# Substitutions in a nanobody against a THAP4-like β-barrel protein

The target was a THAP4-like heme-binding β-barrel domain-containing protein from Embryophyta.

Target sequence: MMMNQETPSSSSSSSSSSSVHPSVLPISFLLGTWKGEGEGGFPTINSFKYGEQLTFSHSPGKPVIAYSQKTWKLASGEPMHAESGYWRPKPDGTIEVVIAQSTGLVEVQKGAYDAEKKVVKLQSEVVGNASKVKEITRTFEIVNGELSYVVQMATKMVTLQPHLKAILKKL

Starting nanobody, numbered sequentially along the chain: QVQLQESGGGLVQPGGSLRLSCAASGDISRFYVLGWYRQSPGKQRELVATILPLFDDNHVYSVKGRFTISRENAKNAWYLQMNSLKPEDTGVYYCHAYGRRSRRSWGQGTQVTVSS

The two are predicted to dock like this:
């Protein structure tokens, strides 16, 4: 399970759109703060729901997006997981992402983006500090102005299966 | 490591067409990007077109509107269709693949010459 309780980290905020680095422009549809709800589960994990906030920000002229995330239990409002990282899109349509989860799990993700369809697809190259998890994929998409994602997970015993999904509205 | 080999280059008149092929020694379906680059004498290698296998529709970017890229997973190959060729399209064309573990593979190049 990728979710755990932790206090949210402060997110960097940036409102500078006129200095967005050319490498960031194709995925600038992610920039901003998004809030909504997700649900999770796995063949070995009972289903659950959660609230979520994602923030994507960048410093003017830098070829990188800073990413932060926090979640909470919908029923109680109690804080759950947090994570942060950096997204580095490339001119050839590929992207590299590093993520540190509050549980201690680390991810090196690589993949590709489609600027016209507003989709980013990631597949893990490294999943570190993990006892069971072997692979994590992440797909982010803007559908009707909302950010939708699916996280898939594989373990030694279970092939790649959906684990988390969410729909978030831009604040 | 995947080995790449281009073919289909040659001499062609202005306005003509060529189809370049890149054959890969292994499975290309899980690569992040497959592409074509070109290099004119004295210039840096520049991106011509890419195709992104991670997307179901084989999402395609092309920086030259007269060129299209396509792939055949069953043959571990991808292609650059070049139409309405001009003398400025002359150069060495390289196929390129970028996959897991940050592995980048390049072909040896195929010469395209557009001349009367």
């Amino acid at each position: 399970m990728m979710m755990n309780q932790e206090t949210p980290s402060s997110s960097s905020s940036s409102s500078s759109s006129s200095s967005v680095h050319p490498s960031v422009l194709p995925i600038s549809f992610l920039l901003g703060t998004w809030k909504g709800e997700g649900e999770g589960g796995f063949p070995t994990i009972n289903s659950f729901k959660y609230g979520e906030q994602l923030t994507f920000s960048h410093s003017p002229g830098k070829p990188v997006i800073a990413y932060s995330q926090k979640t909470w239990k919908l029923a109680s409002g109690e804080p759950m997981h947090a994570e942060s990282g950096y997204w580095r899109p490339k001119p050839d349509g590929t992207i590299e992402v590093v993520i540190a989860q509050s549980t201690g799990l680390v991810e090196v993700q690589k993949g590709a983006y489609d600027a016209e369809k507003k989709v980013v697809k990631l597949q893990s190259e490294v999943v570190g500090n993990a006892s069971k998890v072997k692979e994590i994929t992440r797909t982010f998409e803007i559908v009707n102005g909302e950010l939708s994602y699916v996280v898939q997970m594989a373990t030694k015993m279970v092939t790649l299966q959906p684990h988390l999904k969410a729909i978030l509205k831009k604040l | 490591q995947v080995q790449l080999q281009e073919s289909g280059g040659g001499l062609v008149q202005p306005g003509g067409s060529l189809r370049l092929s890149c054959a890969a020694s292994g499975d290309i379906s899980r690569f992040y990007v497959l592409g074509w680059y070109r290099q004119s004498p004295g210039k840096q290698r520049e991106l011509v077109a890419t195709i992104l296998p991670l997307f179901d529709d084989n999402h395609v970017y092309s920086v030259k509107g007269r060129f299209t890229i396509s792939r055949e997973n069953a043959k571990n190959a991808w292609y650059l269709q070049m139409n309405s060729l001009k003398p400025e399209d002359t150069g060495v064309y390289y196929c390129h693949a970028y996959g897991r573990r940050s592995r980048r593979s390049w072909g040896q190049g195929t010469q395209v010459t557009v001349s009367s």

All structures and effects on binding were computed, and none has been tested by experiment.

## Trial 1: S102W

S102W in CDR3 was predicted to impair binding severely. The serine had hydrogen-bonded to target K110, and the variant could not be placed confidently on the target. Tryptophan may have been too bulky for this polar site.

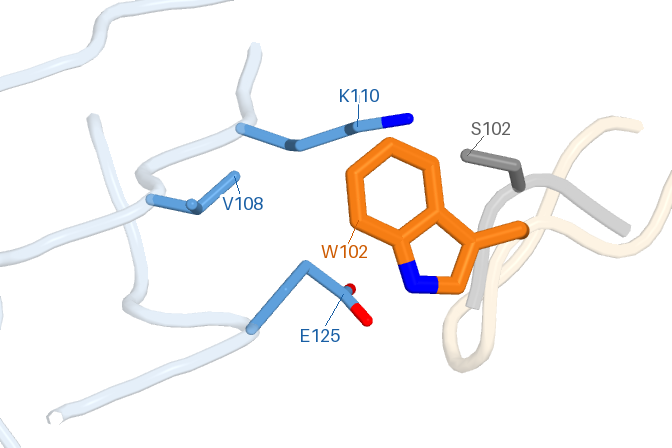
S102W beside target V108, K110 and E125, with the old side chain gray, the new one orange and target residues blue. These views use one predicted model apiece and draw its polar contacts as dashes; the text counts only contacts that most of the models share.

## Trial 2: Y32R and L52F

Predicted affinity was far lower with Y32R and L52F. In CDR1, Y32 had rested against target K110 and G111 and hydrogen-bonded to E125, while L52 in CDR2 lay against target A112. No reliable complex emerged. Repulsion between arginine and target K110, or crowding by phenylalanine, could have been responsible.

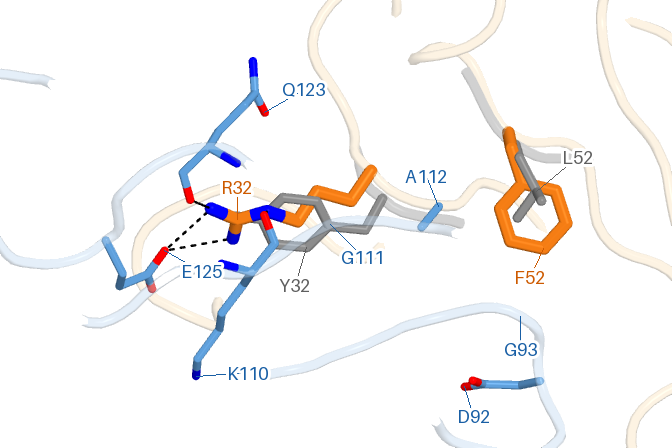
Y32R and L52F with target K110, G111, A112 and E125.

## Trial 3: H59Y and Y98G

H59Y with Y98G left predicted affinity essentially unchanged, and the pair was not retained. H59 had hydrogen-bonded to target D114 and Y98 had leaned on target T94, but neither replacement kept a stable contact. Binder Y32 also lost target G111 and E125. New contacts may have compensated: L54 reached target Q123, and S102 hydrogen-bonded to target E96.

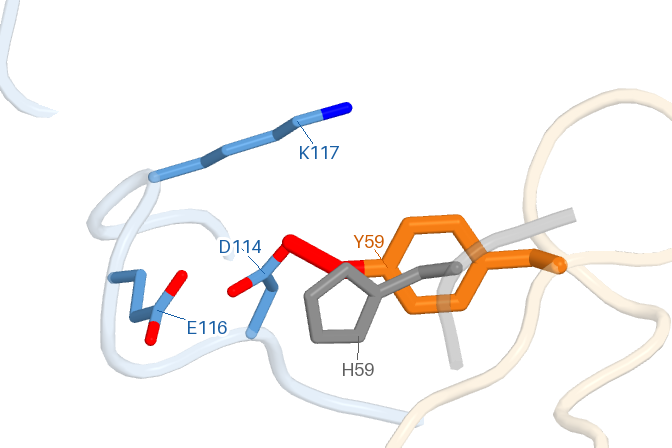
H59Y near target D114, E116 and K117.

## Trial 4: Y32D and R100N

Y32D and R100N together were expected to reduce affinity sharply. They removed the ring lying on target K110 and G111 and the arginine hydrogen-bonded to the backbone of target S124. The binding mode became uncertain, perhaps because the shorter side chains could not reach these partners.

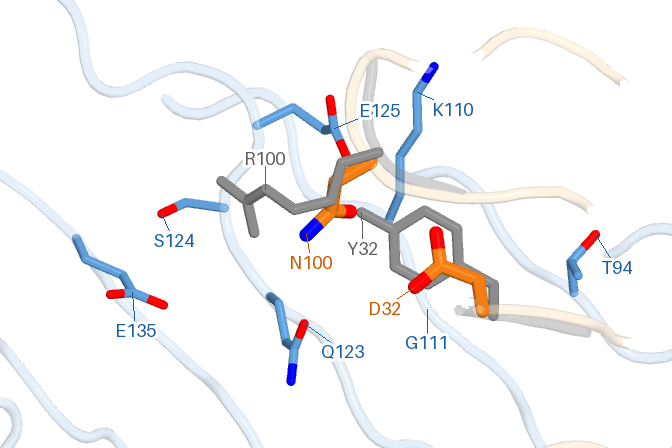
Y32D and R100N, superimposed on the working design's pose, with target K110, G111, S124 and E125.

## Trial 5: L52N

By the model, the L52N variant was much less likely to bind. Leucine had covered target A112, and asparagine gave no dependable pose. Since the two are broadly similar in size, the result suggested that this contact needed a nonpolar side chain.

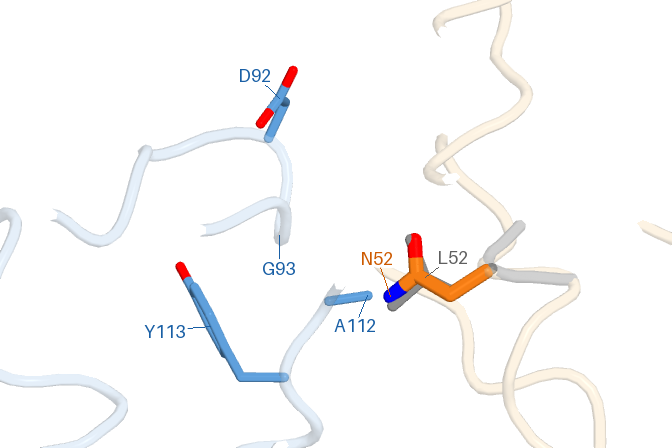
L52N near target D92, G93, A112 and Y113.

## Trial 6: H59Y

The predicted effect of H59Y alone was strongly negative. Without the histidine that bonded to target D114, the nanobody had no convincing placement. The same tyrosine had been tolerated alongside Y98G, so its cost apparently depended on the rest of the interface.

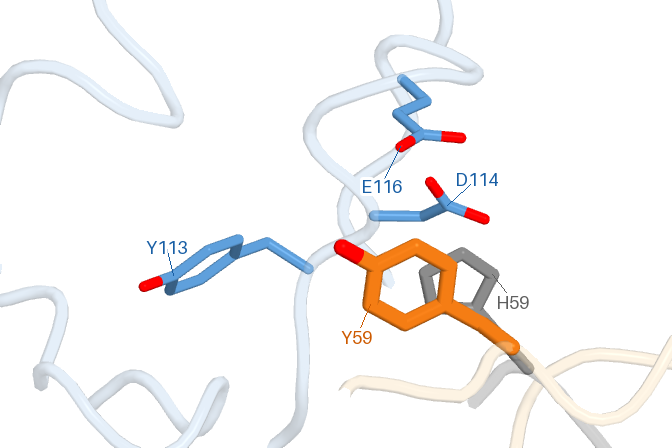
H59Y beside target Y113, D114 and E116.

## Trial 7: L52I and Y98V

Combining L52I with Y98V lowered predicted affinity greatly. The original residues had contacted target A112 and T94, respectively, and the variant's orientation was unresolved. Both replacements were hydrophobic but β-branched, suggesting that shape mattered at one or both sites.

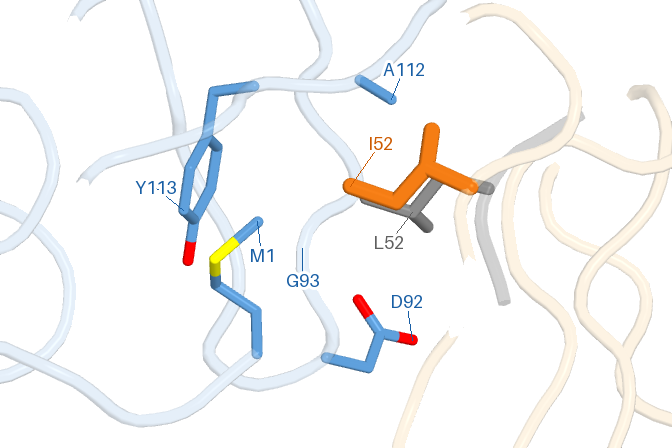
L52I with target D92, G93, A112 and Y113.

## Trial 8: D56N and Y98L

D56N and Y98L were predicted to impair binding markedly. D56 had only grazed target K121, while Y98 had rested on target T94. Losing either the charge or the ring could have mattered, but there was no trustworthy structure to inspect.

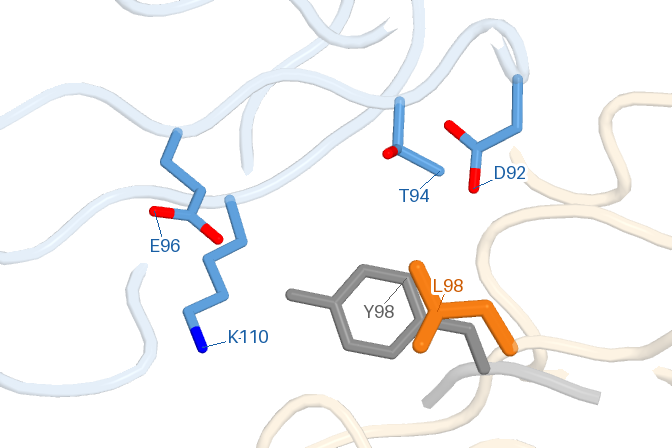
Y98L near target D92, T94, E96 and K110.

## Trial 9: T50I and Y98D

With T50I and Y98D, the model made binding far less likely. T50 had lightly touched target D92, and aspartate replaced the ring on target T94. Repulsion from nearby target E96 was plausible, although the variant could not be positioned reliably.

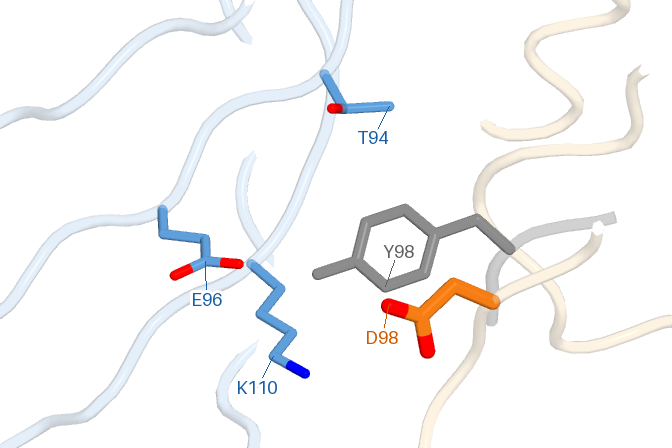
Y98D beside target T94, E96 and K110.

## Trial 10: D57T and Y98L

Predicted affinity was lower for D57T with Y98L. Threonine lost the salt bridge to target K117, and leucine scarcely reached target T94, although binder Y32 gained packing against target E125. The penalty was smaller than when Y98L accompanied D56N, hinting that D56 was the less dispensable aspartate.

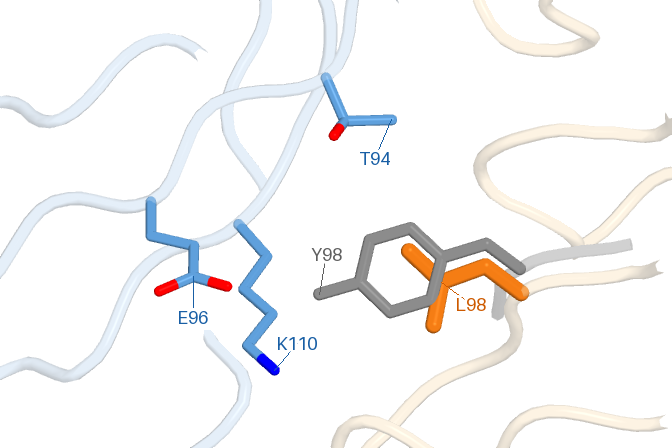
Y98L with target T94, E96 and K110.

## Trial 11: D57E

D57E was expected to reduce affinity. The salt bridge to target K117 dwindled to a marginal contact despite the conserved charge, probably because the extra methylene displaced the carboxylate.

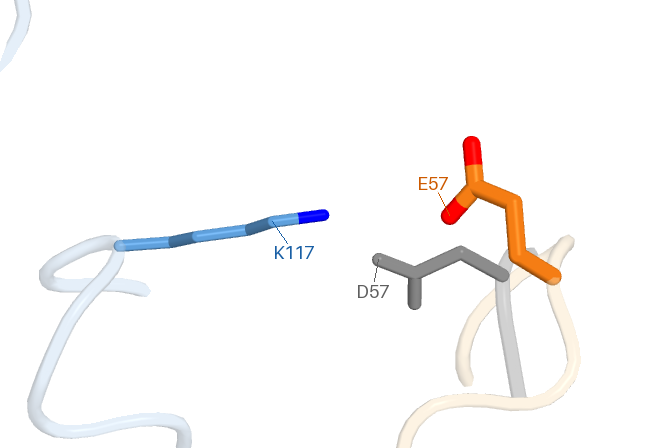
D57E beside target K117.

## Trial 12: T50L and R100N

T50L with R100N had a large negative predicted effect, so the starting sequence remained the working design. Leucine replaced a small polar residue near target D92, and asparagine replaced the arginine bonded to target S124. No credible pose resulted. Both variants containing R100N fared poorly, but neither isolated it.

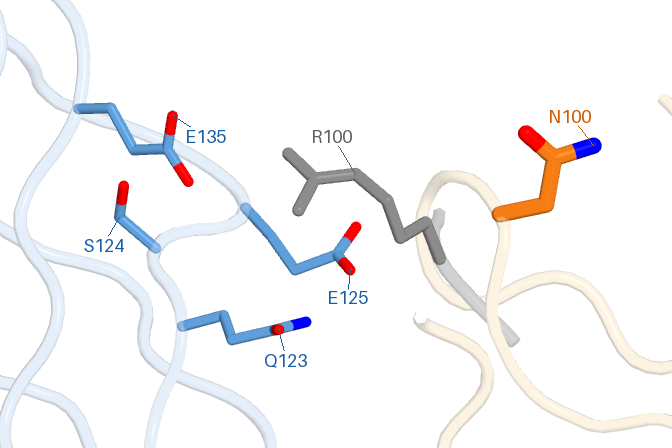
R100N near target Q123, S124, E125 and E135.

## Trial 13: F55L and S102D

F55L and S102D were predicted to improve binding, and both entered the working design. Leucine kept the contacts with target A112, Y113, D114 and K121, losing only V119. Aspartate turned the hydrogen bond to target K110 into a salt bridge, despite the like charge of target E96 nearby. Elsewhere, binder D56 formed a salt bridge with target K121, and binder L54 reached target Q123. Better charge pairing may explain the gain, though neither substitution was tested alone.

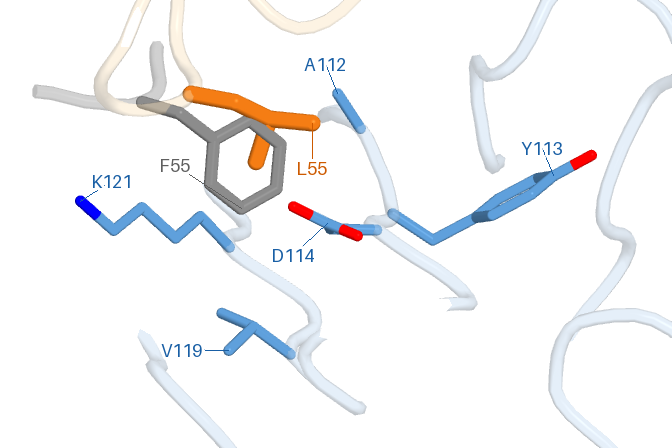
F55L among target A112, Y113, D114, V119 and K121.

## Trial 14: H59Q and Y98I

Against the new working design, H59Q with Y98I gave far lower predicted affinity. H59 had hydrogen-bonded to target D114, and Y98 at this stage to target K110. Isoleucine could not supply the latter bond, and glutamine may have mimicked histidine poorly, but the complex was too uncertain to tell.

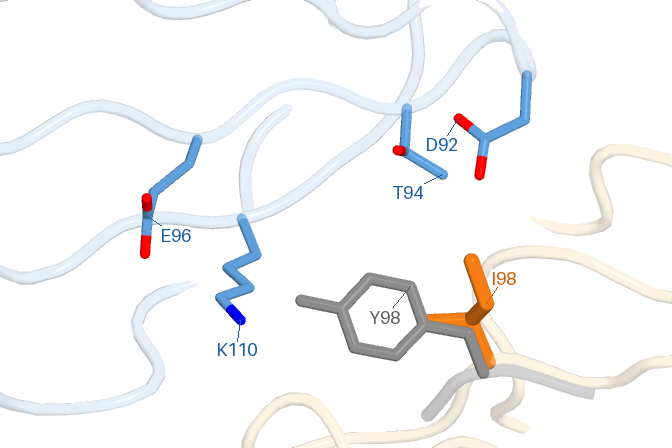
Y98I near target D92, T94, E96 and K110.

## Trial 15: V33A

V33A in CDR1 was expected to enhance affinity and was carried forward. Valine had pressed against target T94, whereas alanine only brushed D92 and T94. Binder R100 also lost its hydrogen bond to target S124. These contacts did not explain the gain.

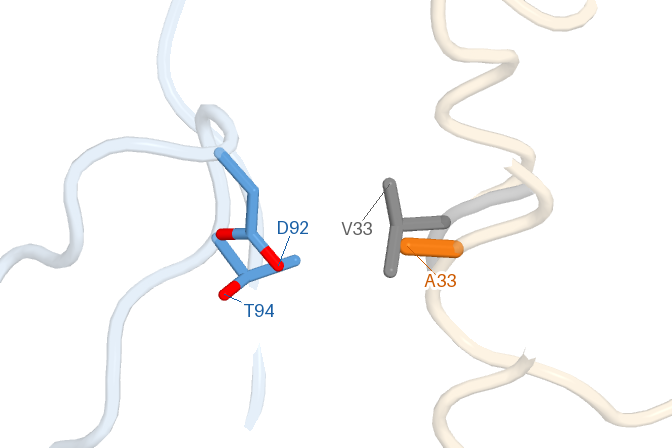
V33A beside target D92 and T94.

## Trial 16: L54F and D57T

Predicted affinity was higher with L54F and D57T, and both were retained. Leucine had contacted target G111 and Q123; phenylalanine also covered A112, K121 and L122, with a backbone hydrogen bond to K121. Binder D57 no longer had a stable partner, so threonine, which skimmed target D114 and K117, probably cost little. Binder Y32, H59 and Y61 gained contacts with target G111, E116 and Y113, respectively, while binder R100 lost packing against target E125. The broader aromatic contact was a plausible but unisolated cause.

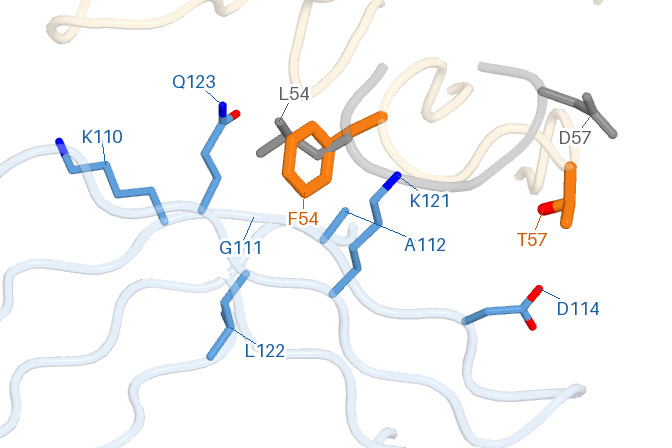
L54F and D57T with target G111, A112, D114, K121, L122 and Q123.

## Trial 17: F54E and H59K

F54E with H59K made binding less likely, by the model. Of the ring's partners, glutamate retained only target K121, and the salt bridge from binder D56 to that lysine disappeared. K59 lost the hydrogen bond to target D114, and binder L55 and Y61 shifted their contacts. Nominally complementary charges apparently could not replace well-fitted rings.

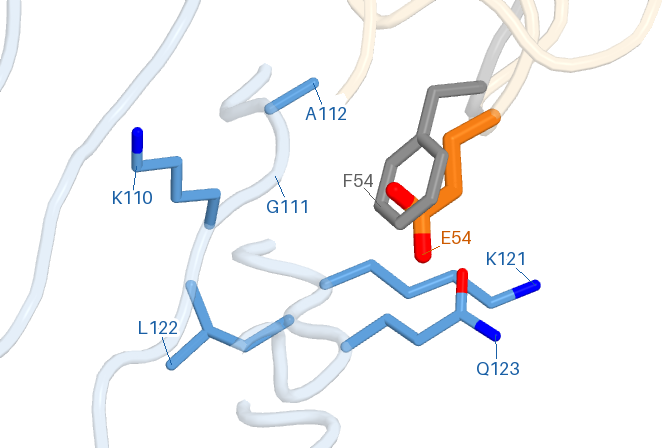
F54E among target G111, A112, K121, L122 and Q123.

## Trial 18: T50K and D56Y

The predicted effect of T50K and D56Y was strongly negative, and neither was kept. Lysine still touched target D92 but lacked threonine's hydrogen bond to its backbone. Tyrosine exchanged the salt bridge with target K121 for contacts with D114 and K117. In hydrogen-bonding to target D114, it may have displaced binder H59, which lost that partner. Binder F54 also withdrew from target A112.

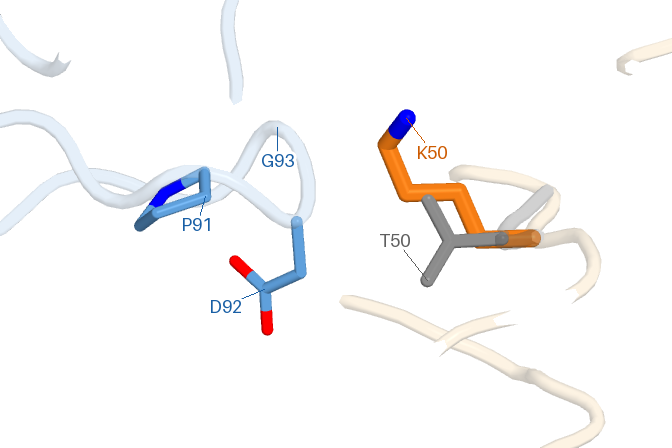
T50K beside target P91, D92 and G93.

## The final design and the target's preferences

The best design carried V33A, L54F, F55L, D57T and S102D. Its interface was modeled with confidence, and its predicted affinity was far higher than that of the starting nanobody.

Final sequence: QVQLQESGGGLVQPGGSLRLSCAASGDISRFYALGWYRQSPGKQRELVATILPFLDTNHVYSVKGRFTISRENAKNAWYLQMNSLKPEDTGVYYCHAYGRRDRRSWGQGTQVTVSS

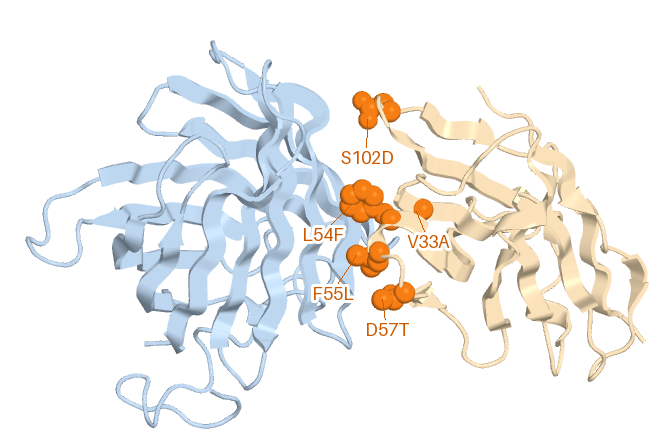
The final complex, with the target pale blue, the nanobody pale orange and the substituted side chains as orange spheres.

The predictions favored hydrophobic CDR2 side chains over the target strands bearing G111–D114 and K121–Q123: leucine at binder positions 52 and 55, and phenylalanine at 54. Around this patch, they favored aspartates at 56 and 102 for target K121 and K110, histidine at 59 for target D114, and threonine at 50 for the backbone of target D92. Binder Y32, Y61 and Y98 added aromatic packing, and R100 engaged target S124 and E125 in the final model. Alanine was preferred to valine at binder position 33, and threonine was acceptable at 57 once that salt bridge had lapsed.

The predictions disfavored asparagine at binder position 52, glutamate at 57, tryptophan at 102 and tyrosine introduced alone at 59. Less directly, paired substitutions argued against charged residues at 32 and 54, bulkier ones at 50, and replacing D56, R100 or, in most combinations, Y98.